Interviewer: The target is a PepSY-like domain-containing protein from Catalimonadaceae, possibly a single domain of it.

Target sequence: MRFFALTLMLSAFSLVSYGQKDIDPSAVPNVVKDAFKVEFADATDVEWELKDNHYEAEFEVNDTDYHALLDTSGKIISHKQEIEESELPAEVLTAIQNDFSDYKVDDAEKLMKDGEIYYQVELEKFLSDQEKVFSETGELRDDISYWN

Starting minibinder: DITGIRRFFRRFFQRILDRFRYDENGEPRQLNGRELILYVIVRRIYRIVKLFFKGLRAILRALQ

Structure prediction before any mutation:
């Protein structure tokens, strides 16, 4: 019984791991790496992934989790960082309390996209969760895709 | 190292959760009762794992 369950878990683990593969940093164009280093000079533990002709970096700055998305020319399309719920703007917290009063904030991130600041949150209650994006003034932006 | 392990678990759970959340075309899925129960369980486990690594990071920071 134990060995079967362990084998099943290891098999599922292998399948998921196989489908999520970082690329070798040498496969990232120098123009992308150079632009990344200019913007995120303090980045540590940088890992790269190729997504739909874009390069996504996952890294840390001062023990905070960051992601950045760059195109093949080295333009930074968007970036996000993990934040605590207390770091959400008061207007965003108020909007959540007004429109999602039964939900708790499970995850919060500051999102920079197209030169604008947004806040994306994962909201949860027992049988439901929602992924939402807010402007820094607390306006719900369902037109902006949540970045997982 | 601890950073690599944490990212592995984050990616692992996120991929599983996304298979519950979205179909092959990226459109939202409707979950039946069995799927919903499994989804809630996986979310709970992932939350515990996140809290563990947050706690570990906080302890390591305090020791500096």
């Amino acid at each position: 019984m134990r060995f079967f369950a362990l084998t099943l878990m290891l098999s599922a683990f292998s399948l998921v791991s196989y489908g999520q593969k970082d690329i070798d940093p040498s496969a990232v164009p120098n123009v992308v790496k150079d632009a990344f280093k200019v913007e995120f000079a303090d980045a540590t533990d940088v890992e790269w992934e190729l997504k739909d002709n874009h390069y996504e970096a996952e890294f840390e700055v001062n023990d905070t989790d960051y992601h950045a998305l760059l195109d093949t020319s080295g333009k930074i399309i968007s970036h996000k960082q993990e934040i605590e719920e207390s770091e959400l703007p008061a207007e965003v917290l108020t909007a959540i309390q007004n429109d999602f009063s039964d939900y708790k904030v499970d995850d919060a991130e500051k999102l920079m996209k197209d030169g604008e600041i947004y806040y994306q949150v994962e909201l949860e209650k027992f049988l439901s969760d929602q992924e939402k994006v807010f402007s820094e003034t607390g306006e719900l932006r369902d037109d902006i895709s949540y970045w997982n | 190292d601890i950073t690599g392990i944490r990212r592995f678990f984050r990616r692992f759970f996120q991929r599983i959760l996304d298979r519950f959340r979205y179909d092959e075309n990226g459109e939202p899925r409707q979950l039946n009762g069995r799927e919903l129960i499994l989804y809630v369980i996986v979310r709970r486990i992932y939350r515990i794992v996140k809290l563990f690594f947050k706690g570990l990071r906080a302890i390591l920071r305090a020791l500096q």

Designer: All structures and binding outcomes here are computed predictions, not measurements.

Interviewer: The first mutant changes Gly4 to Arg in the binder's first helix. What does that do?

Designer: The glycine has no lasting contact with the target. The mutant ranks higher and becomes the parent. Arg4 forms salt bridges with the target's Asp22 and Glu47, so the likely benefit is a long, positive side chain reaching carboxylates that glycine cannot.

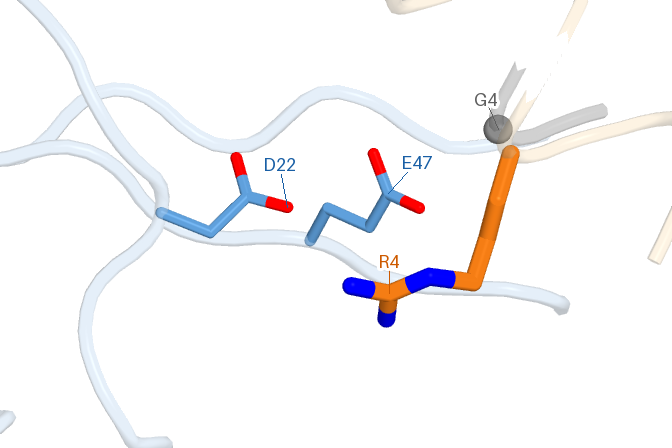
Gly4 to Arg near the target's Asp22 and Glu47, with the old residue in gray, the new in orange and target residues in blue. Throughout, dashed lines are the polar contacts of just the one model drawn; the discussion ignores those that don't recur across predictions.

Interviewer: What about Arg10 to Trp, further along that helix?

Designer: Arg10 makes a salt bridge with the target's Glu58. With tryptophan, the design ranks lower, so the parent stays. The ring finds no stable partner, which suggests that a useful charge pair is lost with nothing to replace it locally.

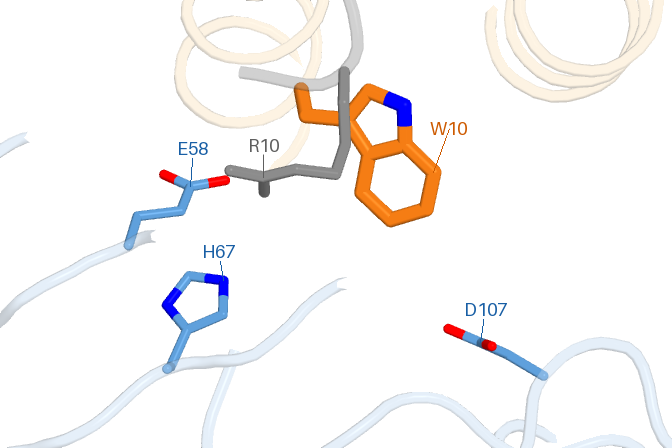
Arg10 to Trp, with the target's Glu58, His67 and Asp107.

Interviewer: Next come Arg7 to Phe and, in the second helix, Arg61 to Lys.

Designer: Arg7 lies against the target's Asp45, Glu47 and Glu58, hydrogen bonding to the aspartate's backbone and forming salt bridges with the glutamates. Arg61 pairs with the target's Asp63. This mutant ranks higher, and both substitutions carry forward. Phe7 rests on the target's Glu47, Glu58 and Phe59, while Lys61 only grazes Asp63. Even acidic strands offer nonpolar surface along their side-chain carbons, which a flat ring may cover well, though the two changes share the credit.

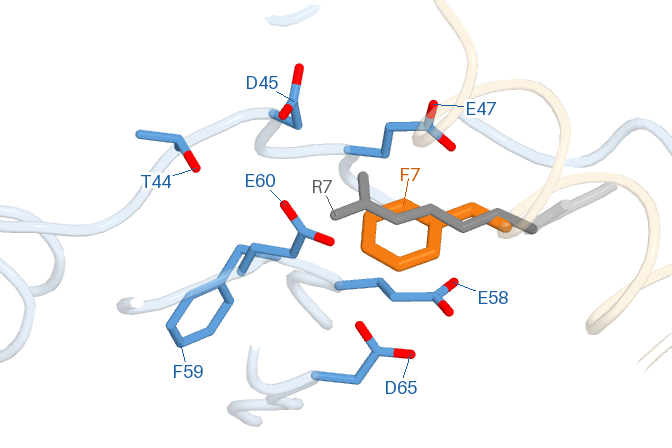
Arg7 to Phe, among target residues including Asp45, Glu47, Glu58 and Phe59.

Interviewer: And Arg6 to Phe together with Tyr39 to Lys?

Designer: Arg6 has salt bridges to the target's Glu60 and Asp65, and Tyr39, in the second helix, touches and hydrogen bonds to the target's Asp129. The pair ranks higher, giving a new parent. Phe6 only brushes Asp65 and Lys39 has no regular partner, so their own contacts don't explain it. Elsewhere, the binder's Arg4 gains a salt bridge to the target's Asp45 and Phe7 reaches Asp65, so a small shift in seating may contribute.

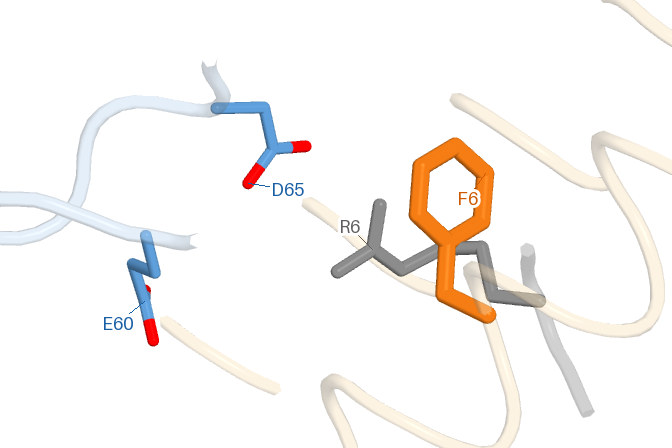
Arg6 to Phe, beside the target's Glu60 and Asp65.

Interviewer: How does Gln30 to Glu fare, in the loop between the binder's helices?

Designer: Gln30 sits clear of the target. The ranking is essentially unchanged, and the parent is retained. Glutamate also stays clear, so its charge is probably too remote to matter.

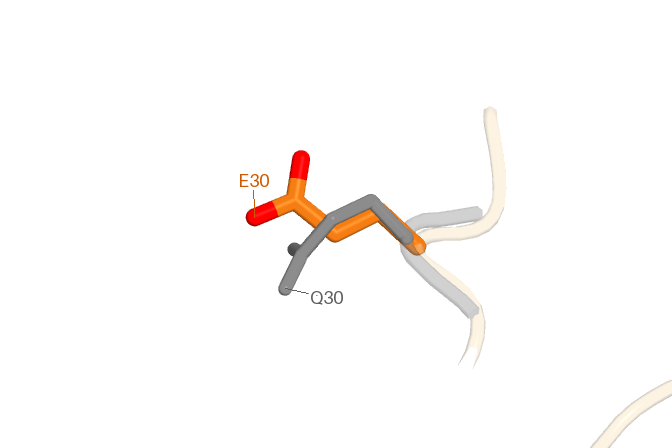
Gln30 to Glu, with no target residue near enough to draw.

Interviewer: Now take Asp18 to Asn in the first helix and Ile48 to Phe in the second.

Designer: Neither original residue holds on to the target in the parent. The mutant ranks lower and is set aside. Asn18 just skims the target's Asn148, and Phe48 finds no partner. These contacts offer no clear reason for the decline.

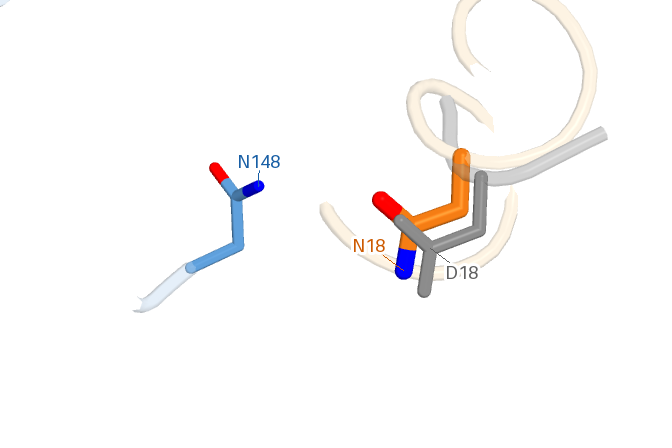
Asp18 to Asn, near the target's Asn148.

Interviewer: What happens with Phe7 to Asp plus Ile37 to Lys?

Designer: Phe7 covers the target's Glu47, Glu58, Phe59 and Asp65, whereas Ile37, in the second helix, is not engaged with the target. The result ranks far lower, and the parent stands. No reliable binding arrangement emerges, so new contacts can't be read. Putting a carboxylate among acidic residues plausibly causes repulsion, but Lys37 could also disturb the binder's fold.

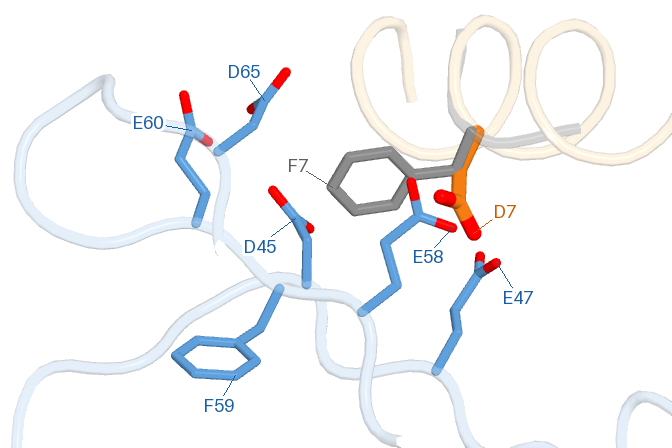
Phe7 to Asp, overlaid on the parent's pose, with target residues including Glu47, Glu58, Phe59 and Asp65.

Interviewer: Suppose the substitutions are Thr3 to Arg and Phe7 to Lys.

Designer: Thr3 touches the target's Asp45 and hydrogen bonds to its Glu60, next to the patch under Phe7. This combination ranks far lower and is dropped. Arg3 makes a salt bridge with Glu60, but Lys7 touches only Glu47 and Glu58, and the binder's Arg4 loses Asp45. Complementary charge apparently isn't enough here. A slender lysine may be a poor stand-in for the ring, although Arg3 could share the blame.

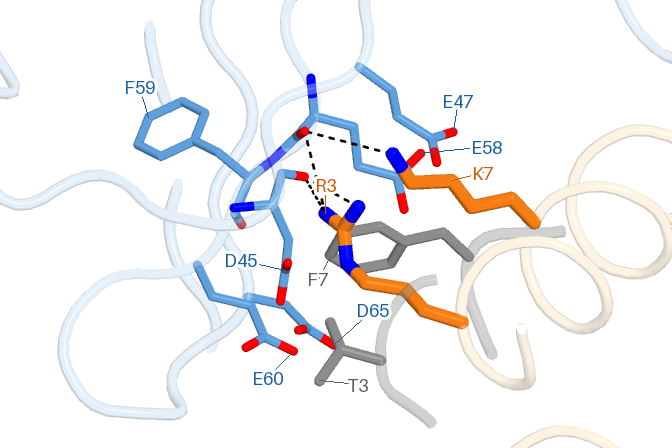
Phe7 to Lys and Thr3 to Arg, with target residues including Asp45, Glu47, Glu58 and Glu60.

Interviewer: What of Arg4 to His with Arg15 to Thr, both in the first helix?

Designer: Arg4 has salt bridges to the target's Asp45 and Glu47 and a hydrogen bond to its Val46 backbone. Arg15 contacts the target's Gly19 and Gln20 and pairs with Glu49. The mutant ranks lower, leaving the parent in place. His4 hydrogen bonds to Asp45 and Glu47, while Thr15 meets Val16 and hydrogen bonds to Gln20. Both positions trade salt bridges for neutral contacts, which probably suit this acidic surface less well.

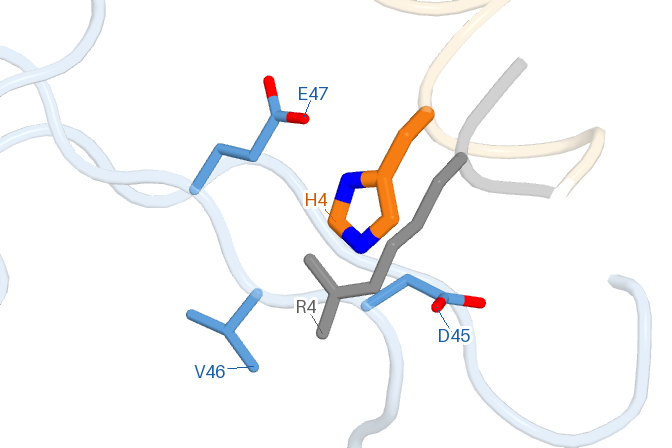
Arg4 to His, against the target's Asp45, Val46 and Glu47.

Interviewer: In the second helix, how do Lys39 to His and Arg47 to Ser do?

Designer: Lys39 has no consistent partner, while Arg47 leans on the target's Asp106 in a salt bridge. Together they rank far lower, so neither is kept. His39 hardly reaches the target's Asp129, and Ser47 hardly reaches Asp106. Losing the arginine's length and charge is the likelier cause, though it isn't isolated.

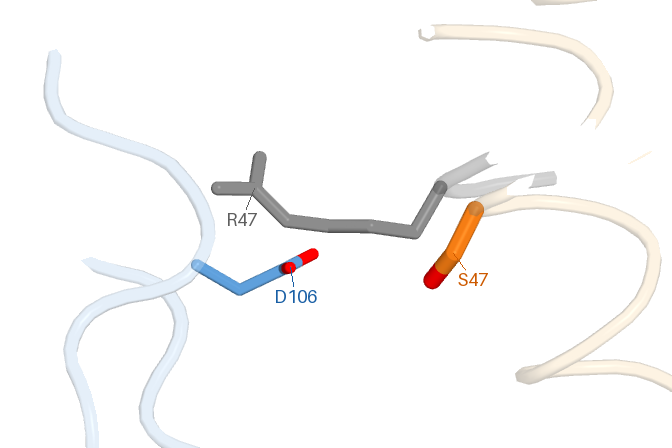
Arg47 to Ser, opposite the target's Asp106.

Interviewer: And Arg57 to Tyr on its own?

Designer: Late in the second helix, Arg57 forms salt bridges with the target's Glu60 and Asp65. Tyrosine ranks far lower and is discarded. The prediction no longer settles on a trustworthy complex. A neutral ring cannot balance those carboxylates, so I infer that the arginine helps anchor this helix.

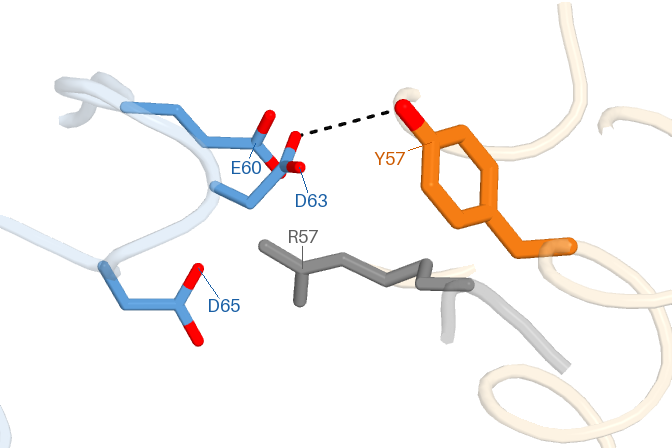
Arg57 to Tyr, with the target's Glu60, Asp63 and Asp65.

Interviewer: Another mutant combines Asp1 to Asn with Leu60 to Glu. How does it compare?

Designer: The binder's Asp1 sits near the like charge of the target's Asp45, and Leu60, in the second helix, makes no sustained target contact. It ranks higher and takes over as parent. Asn1 hydrogen bonds to Asp45, while the binder's new Glu60 remains unengaged. Turning repulsion into a hydrogen bond is a plausible explanation, although an indirect effect of the glutamate is possible.

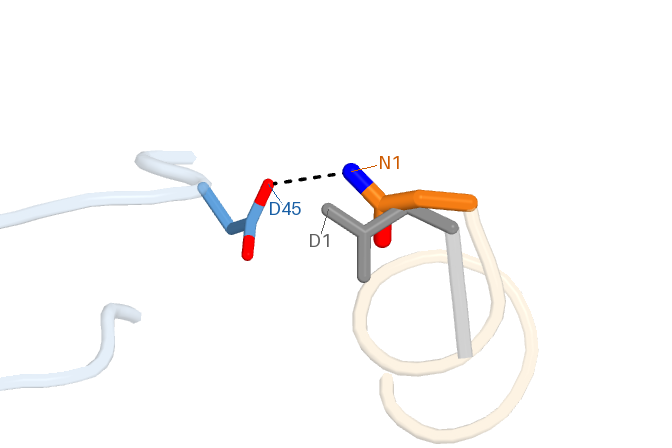
Asp1 to Asn, next to the target's Asp45.

Interviewer: What does Phe7 to Asn do by itself?

Designer: In this parent, the ring spans the target's Asp45, Glu47, Glu58, Phe59 and Asp65. The mutant ranks far lower, so phenylalanine stays. Asn7 reaches only Glu47, with a hydrogen bond, and the binder's Arg4 loses its hold on Asp45 and Val46. This single substitution suggests that broad coverage matters here and may also keep the neighboring arginine seated.

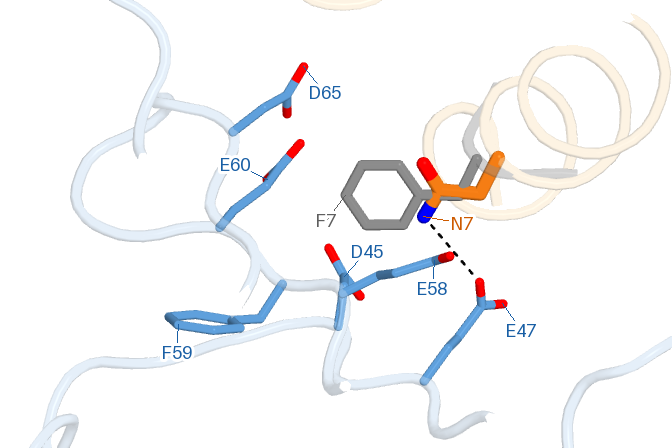
Phe7 to Asn, with target residues including Asp45, Glu47, Glu58 and Phe59.

Interviewer: Consider Arg10 to Tyr alongside Arg43 to Gln.

Designer: Arg10 pairs with the target's Glu58, and Arg43, in the second helix, with its Glu122, Asp129 and Glu131. The design ranks lower and isn't carried forward. Tyr10 lies against the target's His67, and Gln43 keeps only Glu122, through contact and a hydrogen bond. Lost charge pairing at either site could account for it, consistent with the earlier tryptophan at position 10.

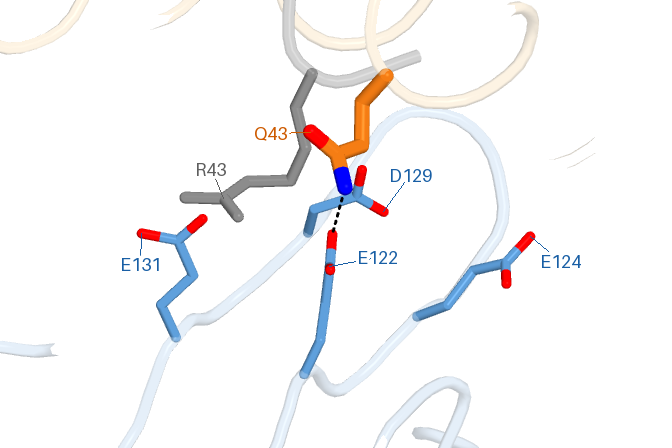
Arg43 to Gln, facing the target's Glu122, Glu124, Asp129 and Glu131.

Interviewer: How about Phe6 to Asn and Phe7 to Met?

Designer: Phe6 has only glancing contact with the target's Asp65, while Phe7 covers its broad patch. This mutant ranks far lower, and the parent holds. Asn6 is similarly marginal, and Met7 retains Asp45, Glu58 and Phe59 but not Glu47 or Asp65. A flexible nonpolar chain may not replace a flat ring, though asparagine could also destabilize the helix.

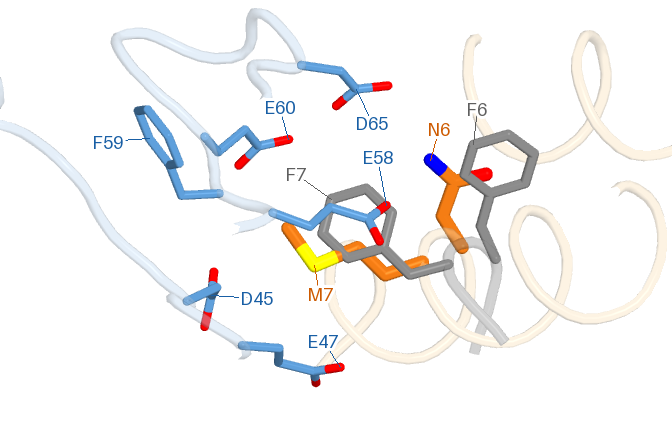
Phe7 to Met and Phe6 to Asn, with target residues including Glu47, Glu58, Phe59 and Asp65.

Interviewer: What is the result of Arg4 to Lys with Lys39 to Arg?

Designer: Arg4 grips the target's Asp45, Glu47 and Val46 backbone, while Lys39 only brushes Asp129. Despite conserving charge, the swap ranks far lower and is not adopted. Arg39 gains a salt bridge to Asp129. Lys4 still touches Asp45 and Glu47, but without the salt bridges or backbone hydrogen bond. Arginine's branched tip may bond to several partners in a way lysine and histidine cannot, though neither replacement appears alone.

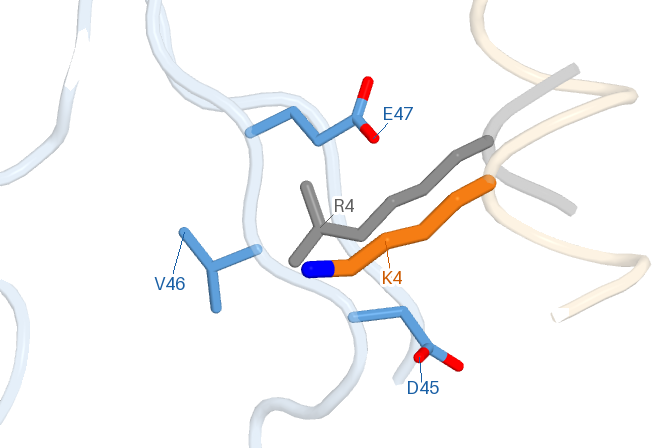
Arg4 to Lys, by the target's Asp45, Val46 and Glu47.

Interviewer: Which design comes out best overall?

Designer: The current parent, which carries Asp1 to Asn, Gly4 to Arg, Arg6 to Phe, Arg7 to Phe, Tyr39 to Lys, Leu60 to Glu and Arg61 to Lys. It ranks far higher than the start, and its interface is predicted with confidence.

Final sequence: NITRIFFFFRRFFQRILDRFRYDENGEPRQLNGRELILKVIVRRIYRIVKLFFKGLRAIEKALQ

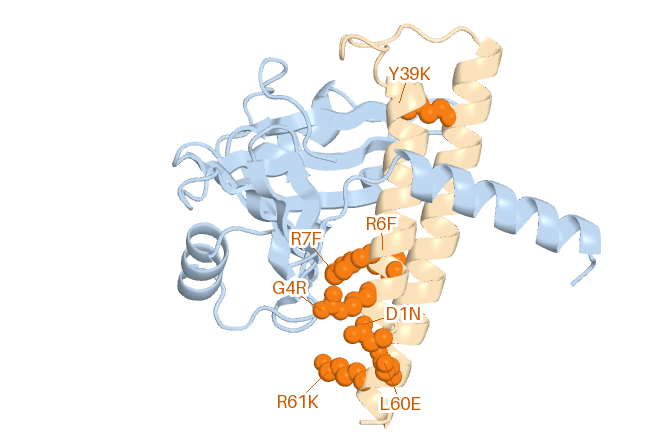
The whole final complex, with the target in pale blue, the binder in pale orange and side chains that differ from the start as orange spheres.

Interviewer: So what does this target want from a binder?

Designer: The predictions favor positive side chains on both helices, arranged around an aromatic anchor. Binder position 7 prefers phenylalanine, covering the target's Glu47, Glu58 and Phe59. Arginine is favored at 4 for the target's Asp45 and Glu47, at 10 for Glu58, and at 57 for Glu60 and Asp65. Evidence from paired substitutions also supports arginine at 15 for the target's Glu49, at 43 for its Glu122, Asp129 and Glu131, and at 47 for its Asp106, plus a neutral amide at 1.

The predictions argue against negative charge beside the target's acidic residues, rings in place of Arg10 or Arg57, and small polar or flexible side chains in place of Phe7. They also caution against assuming that lysine can stand in for Arg4.